Client: The target is a winged helix-turn-helix transcriptional regulator from an unclassified Campylobacter, possibly just one domain of it: MQINMNNVTCPLQIAANMINGKWKSIIIFQLSLGNSSLSKLQKDIIGISQKMLLEHLNQLRENGLVDKITYDGYPLKVEYFLTNRGKQMLKAIIIFQEIGIEVLKEKKLFNALNEKSLSYIRKSK

The starting nanobody, numbered sequentially along the chain, is: QVQLVESGGALVQPGGSLRLSCAASGFTISTAVLRWYRQAPGKEREWVAGMWAPVGYTSYEDSVKGRFTISRDDARNTVYLQMNSLKPEDTAVYYCNVFKYDDYWGQGTQVTVSS

A model of the two together, with the target as the first chain:
């Protein structure tokens, strides 16, 4: 998202645009569980290409939600993590998730979406 | 006031098992992000495991995957870390962390794996 400082309209629009689309909120969610390398994020986020993951990580870094630490050494080691602003955004994402879960439960979809998928999720904990 | 109290740390032989507990008060864990970290002497604190409590989704650092299991008991408001097949490199102070509005940290519990 580009922010035009001469035409700032709505703080809600600014914040909402930082996590627009499918992948940004999923990336923030994964990083909420713990710091992660690029390869671990790609493995954990089904269906994302490395190119798309890097693009979204760069956008999240530009907006101050995510940052990275690079460790010295022969194998270059990079970990991504949520900044303080990223943790604030996560609060909003958690509320959105709670609302979504509530709607799924009201429609009796949460427990019956796919018995195997739901059982598999619980077992993988 | 939010408090997290870890317990269960001990001295154990390689290959052994331990279960750490993190009792929470002033905070409901069932709607939060639950995490375990550890810090070995002279090293930075590192993430070990995490759970998104509302749906039970878990994730693990690669070196502990398959050996450690994060879980919780919502009725007791307690987070657990089951640690199996312990190795000397697992020696560290283990910290419980919960997040919903802010980060909250426990004081840590010492795990020592030594023959």
């Amino acid at each position: 998202m580009q922010i035009n400082m001469n035409n700032v309209t709505c703080p809600l629009q600014i914040a909402a645009n930082m996590i627009n689309g499918k992948w940004k909120s999923i990336i923030i969610f994964q990083l909420s569980l713990g710091n992660s390398s690029l390869s671990k994020l790609q493995k954990d986020i089904i269906g994302i290409s490395q190119k798309m993951l890097l693009e979204h990580l760069n956008q999240l870094r530009e907006n101050g939600l995510v940052d990275k630490i690079t460790y010295d050494g022969y194998p270059l080691k990079v970990e991504y993590f949520l900044t303080n602003r990223g943790k604030q955004m996560l609060k909003a994402i958690i509320i959105f998730q709670e609302i979504g879960i509530e709607v799924l439960k009201e429609k009796k979809l949460f427990n019956a979406l796919n018995e195997k998928s739901l059982s598999y999720i619980r077992k993988s904990k | 006031q939010v408090q997290l109290v870890e317990s269960g740390g001990a001295l154990v032989q390689p290959g052994g098992s331990l279960r750490l507990s993190c009792a929470a008060s002033g905070f409901t864990i069932s709607t939060a992000v639950l995490r375990w970290y550890r810090q070995a002497p002279g090293k930075e604190r590192e993430w070990v495991a995490g759970m998104w409590a509302p749906v039970g989704y878990t994730s693990y650092e690669d070196s502990v995957k398959g050996r450690f299991t994060i879980s919780r008991d919502d009725a007791r408001n307690t987070v657990y870390l089951q640690m199996n097949s312990l190795k000397p490199e697992d020696t560290a102070v283990y910290y419980c962390n919960v997040f919903k509005y802010d980060d909250y940290w426990g004081q840590g519990t010492q795990v020592t794996v030594s023959s």

Consultant: All structures and outcomes here are computed, not measured in experiments.

Client: Does K100R, in the binder's CDR3, undermine what the starting design does well?

Consultant: No, it is predicted to keep pace. Arginine preserves the positive charge and makes the same salt bridge to target E98 as lysine. The starting design remains the parent, the best so far, on which the next mutant is built.

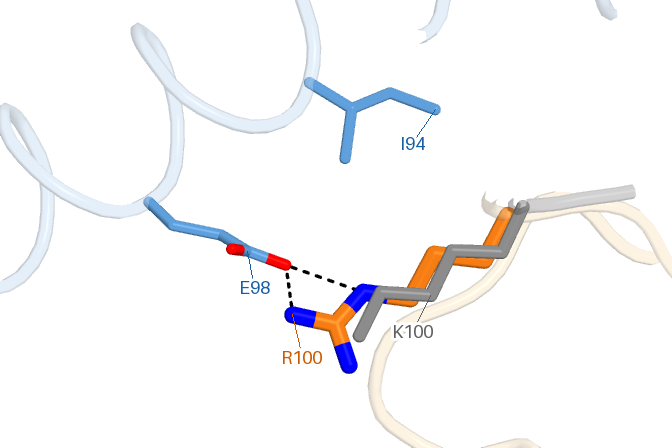
K100R near target I94 and E98, with the old side chain gray, the new one orange and target residues blue. Each close-up shows one of several predicted models, with close polar atoms joined by dashes; the text counts only contacts that most of the models share.

Client: Does binding survive K100E intact?

Consultant: No, predicted binding weakens sharply, and no reliable pose emerges. The swap puts a negative charge where lysine pairs with target E98, so repulsion is the likely cause.

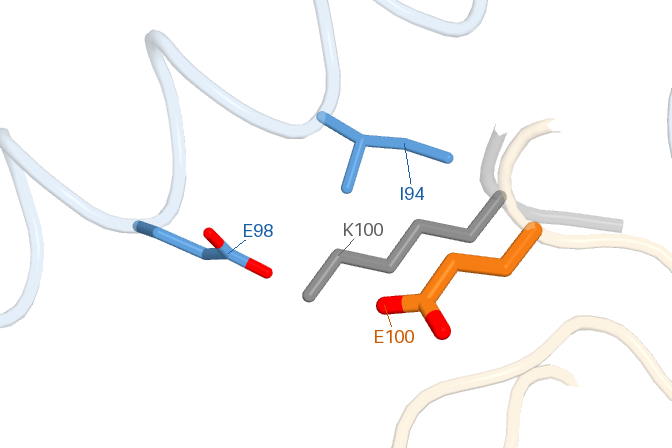
K100E near target I94 and E98.

Client: True or false: the P54R mutant, in CDR2, binds less tightly than the parent.

Consultant: False; it is predicted to bind more tightly. Proline only grazes target I101, whereas arginine packs against E98 and I101 and forms a salt bridge with E98. That apparently outweighs the like charge of target K105 nearby. Binder Y57 also gains a hydrogen bond to the backbone of target R122. This mutant becomes the parent.

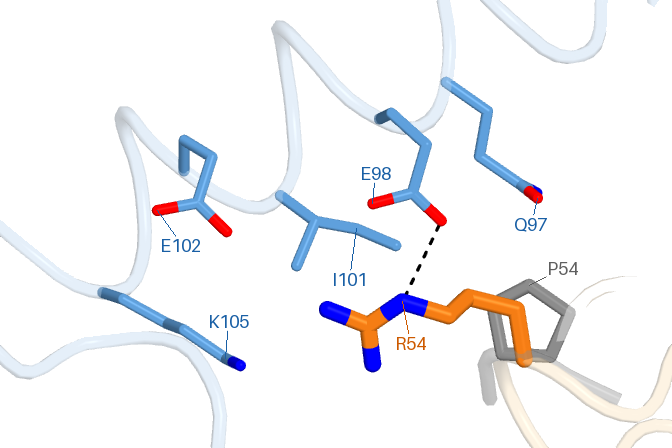
P54R near target Q97, E98, I101 and K105.

Client: Would T58I outcompete the parent for the target?

Consultant: No, the predictions suggest it would lose. This CDR2 threonine hydrogen-bonds to target S124 through both backbone and side chain. Isoleucine has no hydroxyl and keeps neither bond, just brushing S124.

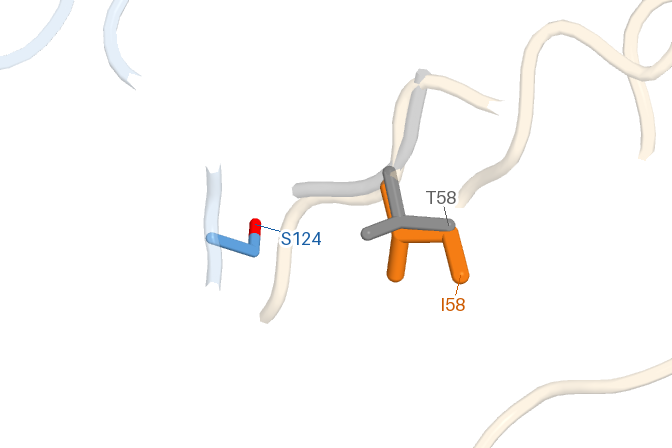
T58I beside target S124.

Client: Is F99L, in CDR3, worth pursuing for binding?

Consultant: No, it is expected to bind worse. Phenylalanine lies against K87, L90 and I94 on a target helix, while leucine reaches only L90. Despite some new contacts elsewhere, the smaller side chain seems to cover too little of this patch.

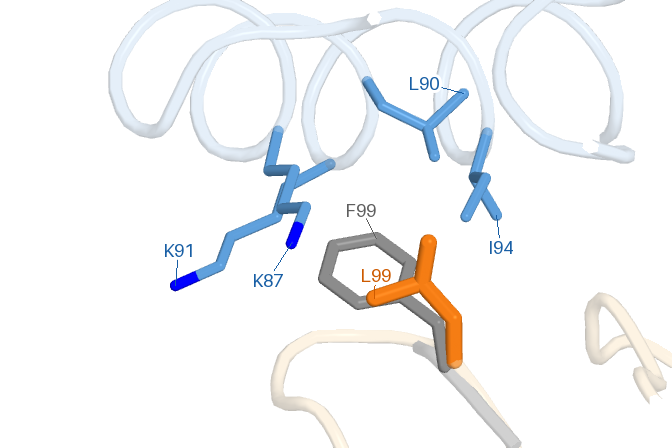
F99L near target K87, L90, K91 and I94.

Client: Does Y57L, in CDR2, undermine what the parent does well?

Consultant: Yes, in the model it does. Tyrosine packs against target F29, Q30, L33, I121 and R122, with hydrogen bonds to Q30 and the R122 backbone. Leucine retains only the packing with L33 and I121, and its side chain cannot hydrogen-bond, which probably contributes.

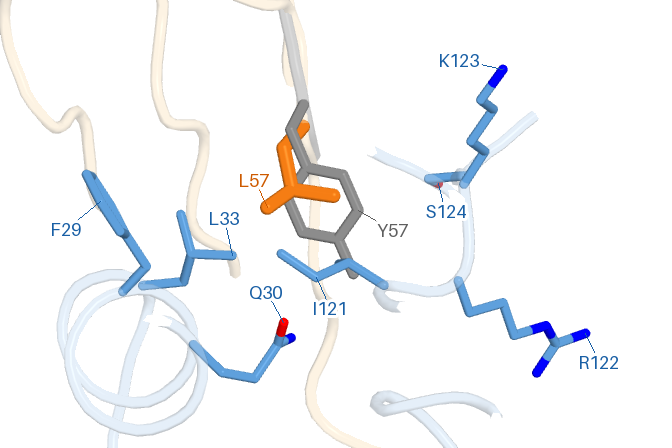
Y57L near target F29, Q30, L33, I121 and R122.

Client: Does binding survive V33N, in CDR1, intact?

Consultant: No, it is predicted to weaken greatly, leaving no trustworthy pose. The binder's valine rests against target L33, and a polar amide is probably a poor partner for that hydrocarbon side chain.

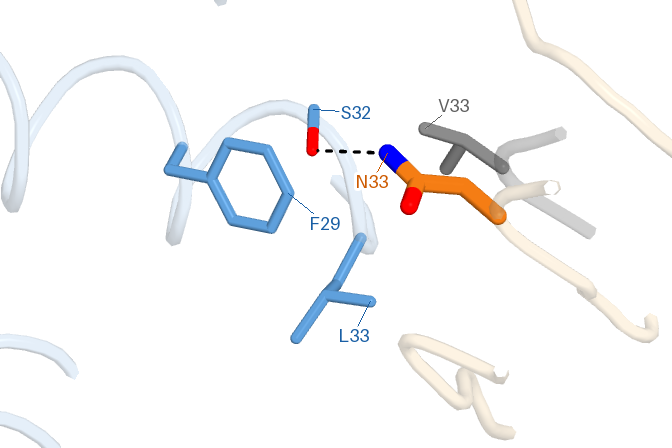
V33N near target F29, S32 and L33.

Client: True or false: the Y101S mutant, in CDR3, binds less tightly than the parent.

Consultant: False; predicted binding is roughly equal. Serine gives up the ring's packing against target K91 but keeps the backbone hydrogen bond to it, so the ring looks dispensable. The parent stays.

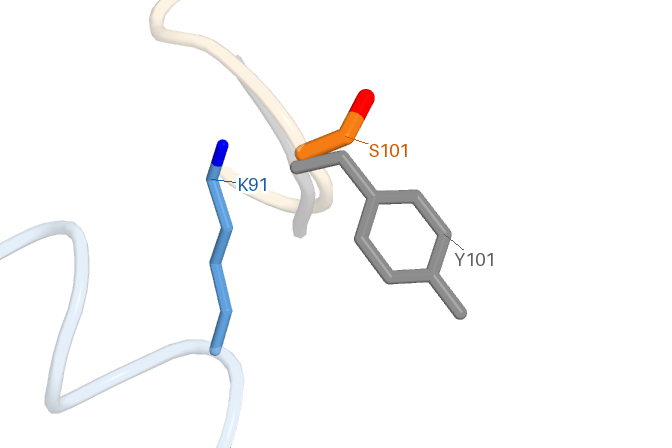
Y101S beside target K91.

Client: Would G50A, in CDR2, outcompete the parent?

Consultant: No, it is predicted to lose badly, with no dependable pose. Glycine makes only glancing contact with target L33. There may be no room for even a methyl group, or the backbone may need glycine's flexibility; the contacts don't settle it.

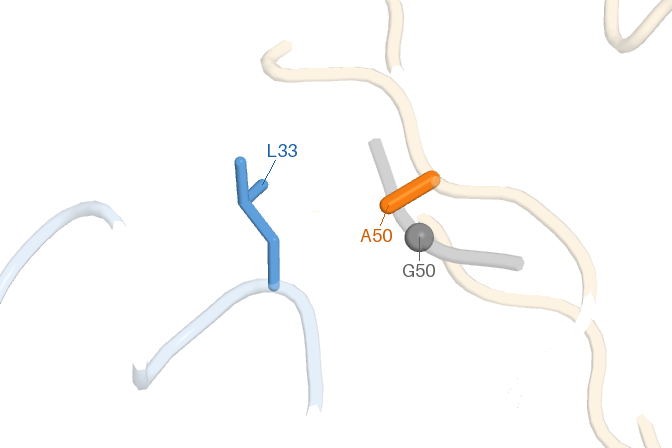
G50A beside target L33.

Client: Is R35S+G50L+R54W worth pursuing?

Consultant: No, computed binding is far worse, and the complex cannot be placed convincingly. The swaps remove the side chain that hydrogen-bonds to the backbone of target S32, add bulk near L33, and forfeit the charge that pairs with E98. Given G50A, G50L is a suspect, but the three effects cannot be separated.

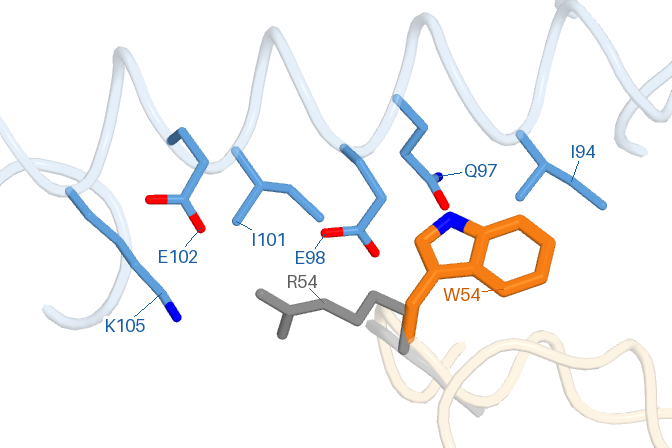
R54W near target Q97, E98, I101 and K105, with the mutant overlaid on the parent's pose.

Client: Does D103F, in CDR3, undermine what the parent does well?

Consultant: Yes, severely, according to the prediction. Aspartate forms a salt bridge with target K87, whereas phenylalanine merely packs against it. Binder F99 and Y101 also lose packing with target K87 and K91, respectively, and binder D62 loses its salt bridge to target K43. Packing seems a poor substitute for the charge pair.

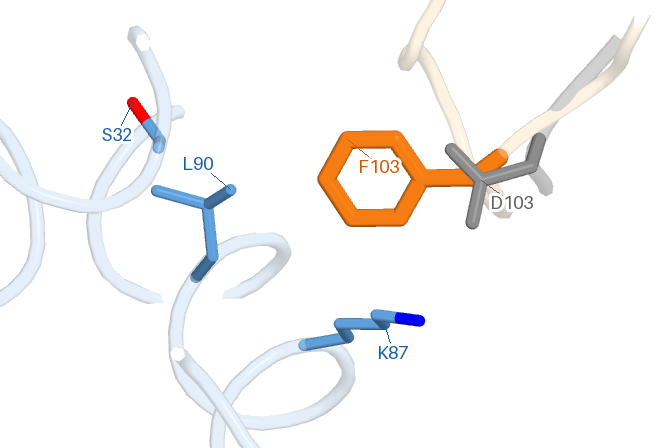
D103F near target S32, K87 and L90.

Client: Does binding survive S59T+F99I+D103Y intact?

Consultant: No, it weakens in the model. In CDR2, T59 keeps the hydrogen bond to target K40 but loses packing with L33. Binder I99 reaches only target L90, and Y103 trades the K87 salt bridge for packing against K87 and K91. Contacts shift elsewhere too. The CDR3 changes echo earlier losses, though no swap can be singled out.

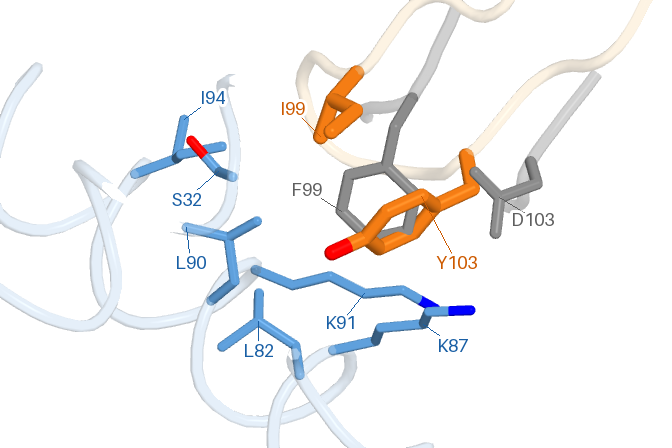
F99I and D103Y near target K87, L90, K91 and I94.

Client: True or false: the W52N+K100P+Y101P mutant binds less tightly than the parent.

Consultant: False; tighter binding is predicted, and it becomes the parent. In CDR2, tryptophan packs against target F29, L33, L90, I94 and Q97 and hydrogen-bonds to S32 and the F29 backbone. Asparagine keeps only the F29 packing but adds a hydrogen bond to Q97.

Binder K100, which in the outgoing parent only skims target K91 and I94, gives way to a proline that packs against I94. Binder P101 makes no steady contact here. The prolines might stiffen CDR3, but the contacts don't explain the gain, and credit goes to the three swaps together.

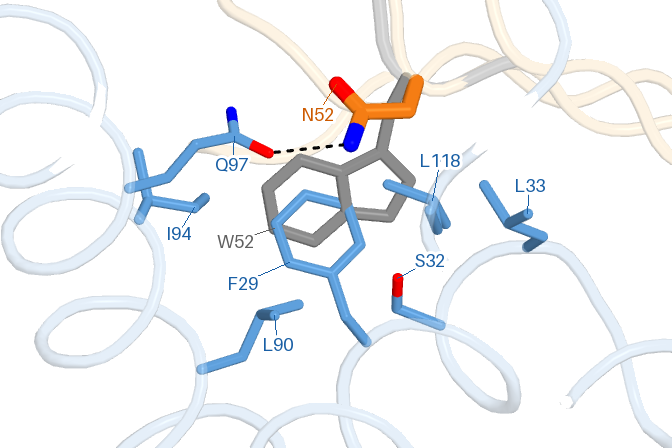
W52N near target F29, S32, L33, L90, I94 and Q97.

Client: Would S30R+Y57K+S59T outcompete the parent?

Consultant: Yes, the predictions suggest it would, so all three swaps carry forward. Binder position 30, in CDR1, has no lasting contact before or after. K57 gives up tyrosine's contacts with target Q30 and L33 and hydrogen-bonds to the D44 backbone. Binder T59 keeps serine's contacts with target L33 and K40 and adds a hydrogen bond to D44. Engaging D44 may be the benefit, although no swap is isolated.

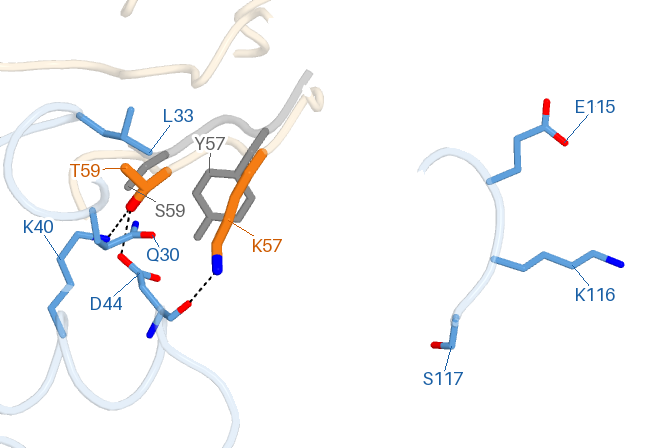
Y57K and S59T near target Q30, L33, K40 and D44.

Client: Is N52S worth pursuing?

Consultant: No, it is expected to bind much worse, and its pose is uncertain. Asparagine touches target F29 and hydrogen-bonds to Q97. Tryptophan also reaches both, so serine may simply be too short to span them.

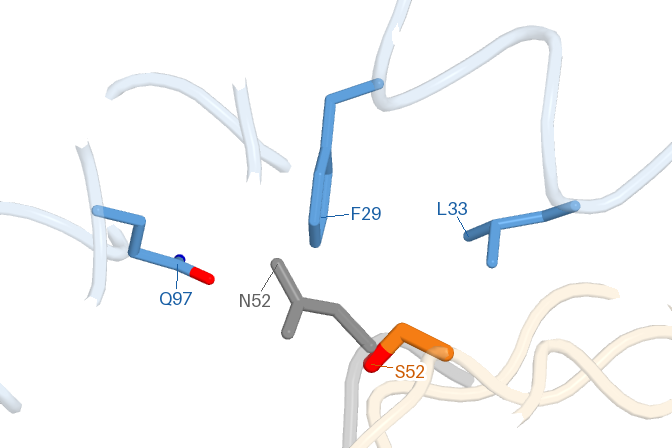
N52S near target F29, L33 and Q97.

Client: Does P100F undermine what the parent does well?

Consultant: No, modelled binding keeps pace, and the parent stays. Phenylalanine loses proline's packing against target I94, while binder D102 gains a salt bridge with target K91. These may offset each other, and proline itself does not appear essential here.

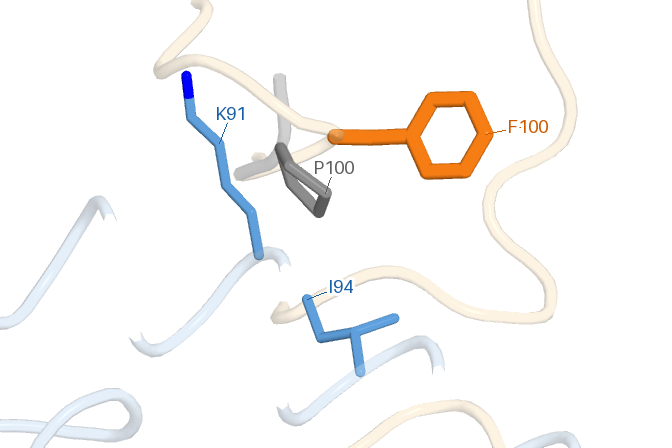
P100F near target K91 and I94.

Client: Does binding survive R35L, in CDR1, intact?

Consultant: No, predicted binding falls steeply, with no credible pose. Arginine hydrogen-bonds to the backbone of target S32 and packs against L33. Leucine is shorter and has no side-chain donor, so it probably removes an anchor.

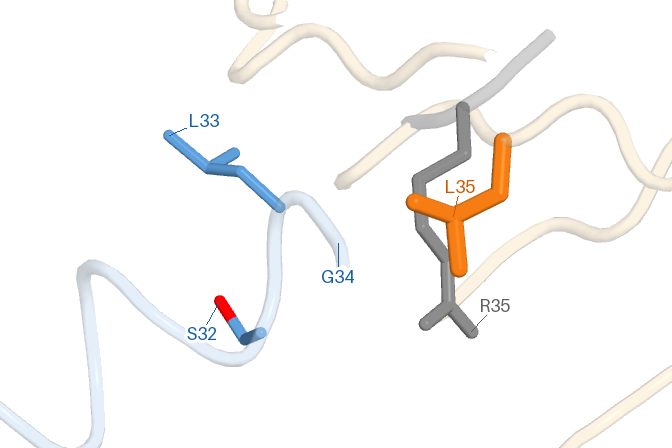
R35L near target S32, L33 and G34.

Client: True or false: the T59G mutant binds less tightly than the parent.

Consultant: True; it is predicted to bind far less tightly and finds no convincing pose. Threonine packs against target L33 and hydrogen-bonds to K40 and D44. Glycine lacks a side chain, so it presumably loses that support.

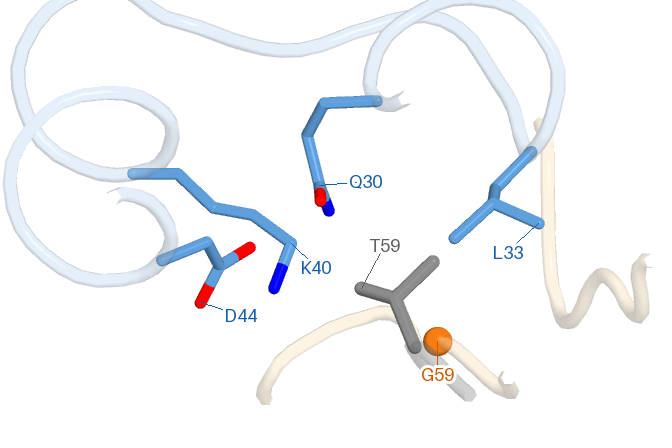
T59G near target Q30, L33, K40 and D44.

Client: Which design comes out best overall?

Consultant: The one carrying S30R+W52N+P54R+Y57K+S59T+K100P+Y101P, which has a confidently modelled interface and is predicted to bind far better than the start: QVQLVESGGALVQPGGSLRLSCAASGFTIRTAVLRWYRQAPGKEREWVAGMNARVGKTTYEDSVKGRFTISRDDARNTVYLQMNSLKPEDTAVYYCNVFPPDDYWGQGTQVTVSS

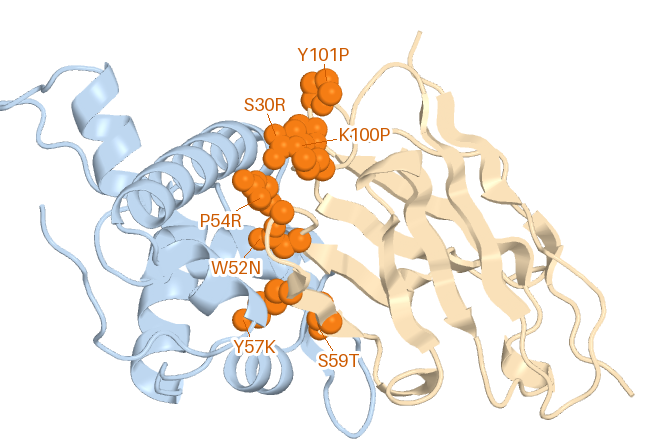
The final complex, with the target pale blue, the binder pale orange and side chains that differ from the start as orange spheres.

Client: What does this target want from a binder?

Consultant: The predictions favor a close fit around target F29, S32 and L33, supplied by the binder's hydrophobic V33, hydrogen-bonding R35 and tiny G50. Framework W47, never varied, also packs there. Binder position 52 appears to need enough reach for target F29 and Q97, and position 59 a small hydroxyl side chain facing K40 and D44. Lysine at 57 suits D44, at least alongside its companion swaps.

Along the target helix from K87 to I101, the predictions favor an aromatic ring at binder 99, an acid at 103 for K87, and arginine at 54 for E98. Binder positions 100 and 101 are more tolerant, although an acid at 100 fares badly in the starting design. The predictions also argue against enlarging G50, making V33 polar, shrinking N52 or F99, stripping the side chain from T59, and putting purely hydrophobic side chains at 35, 57, 58 or 103.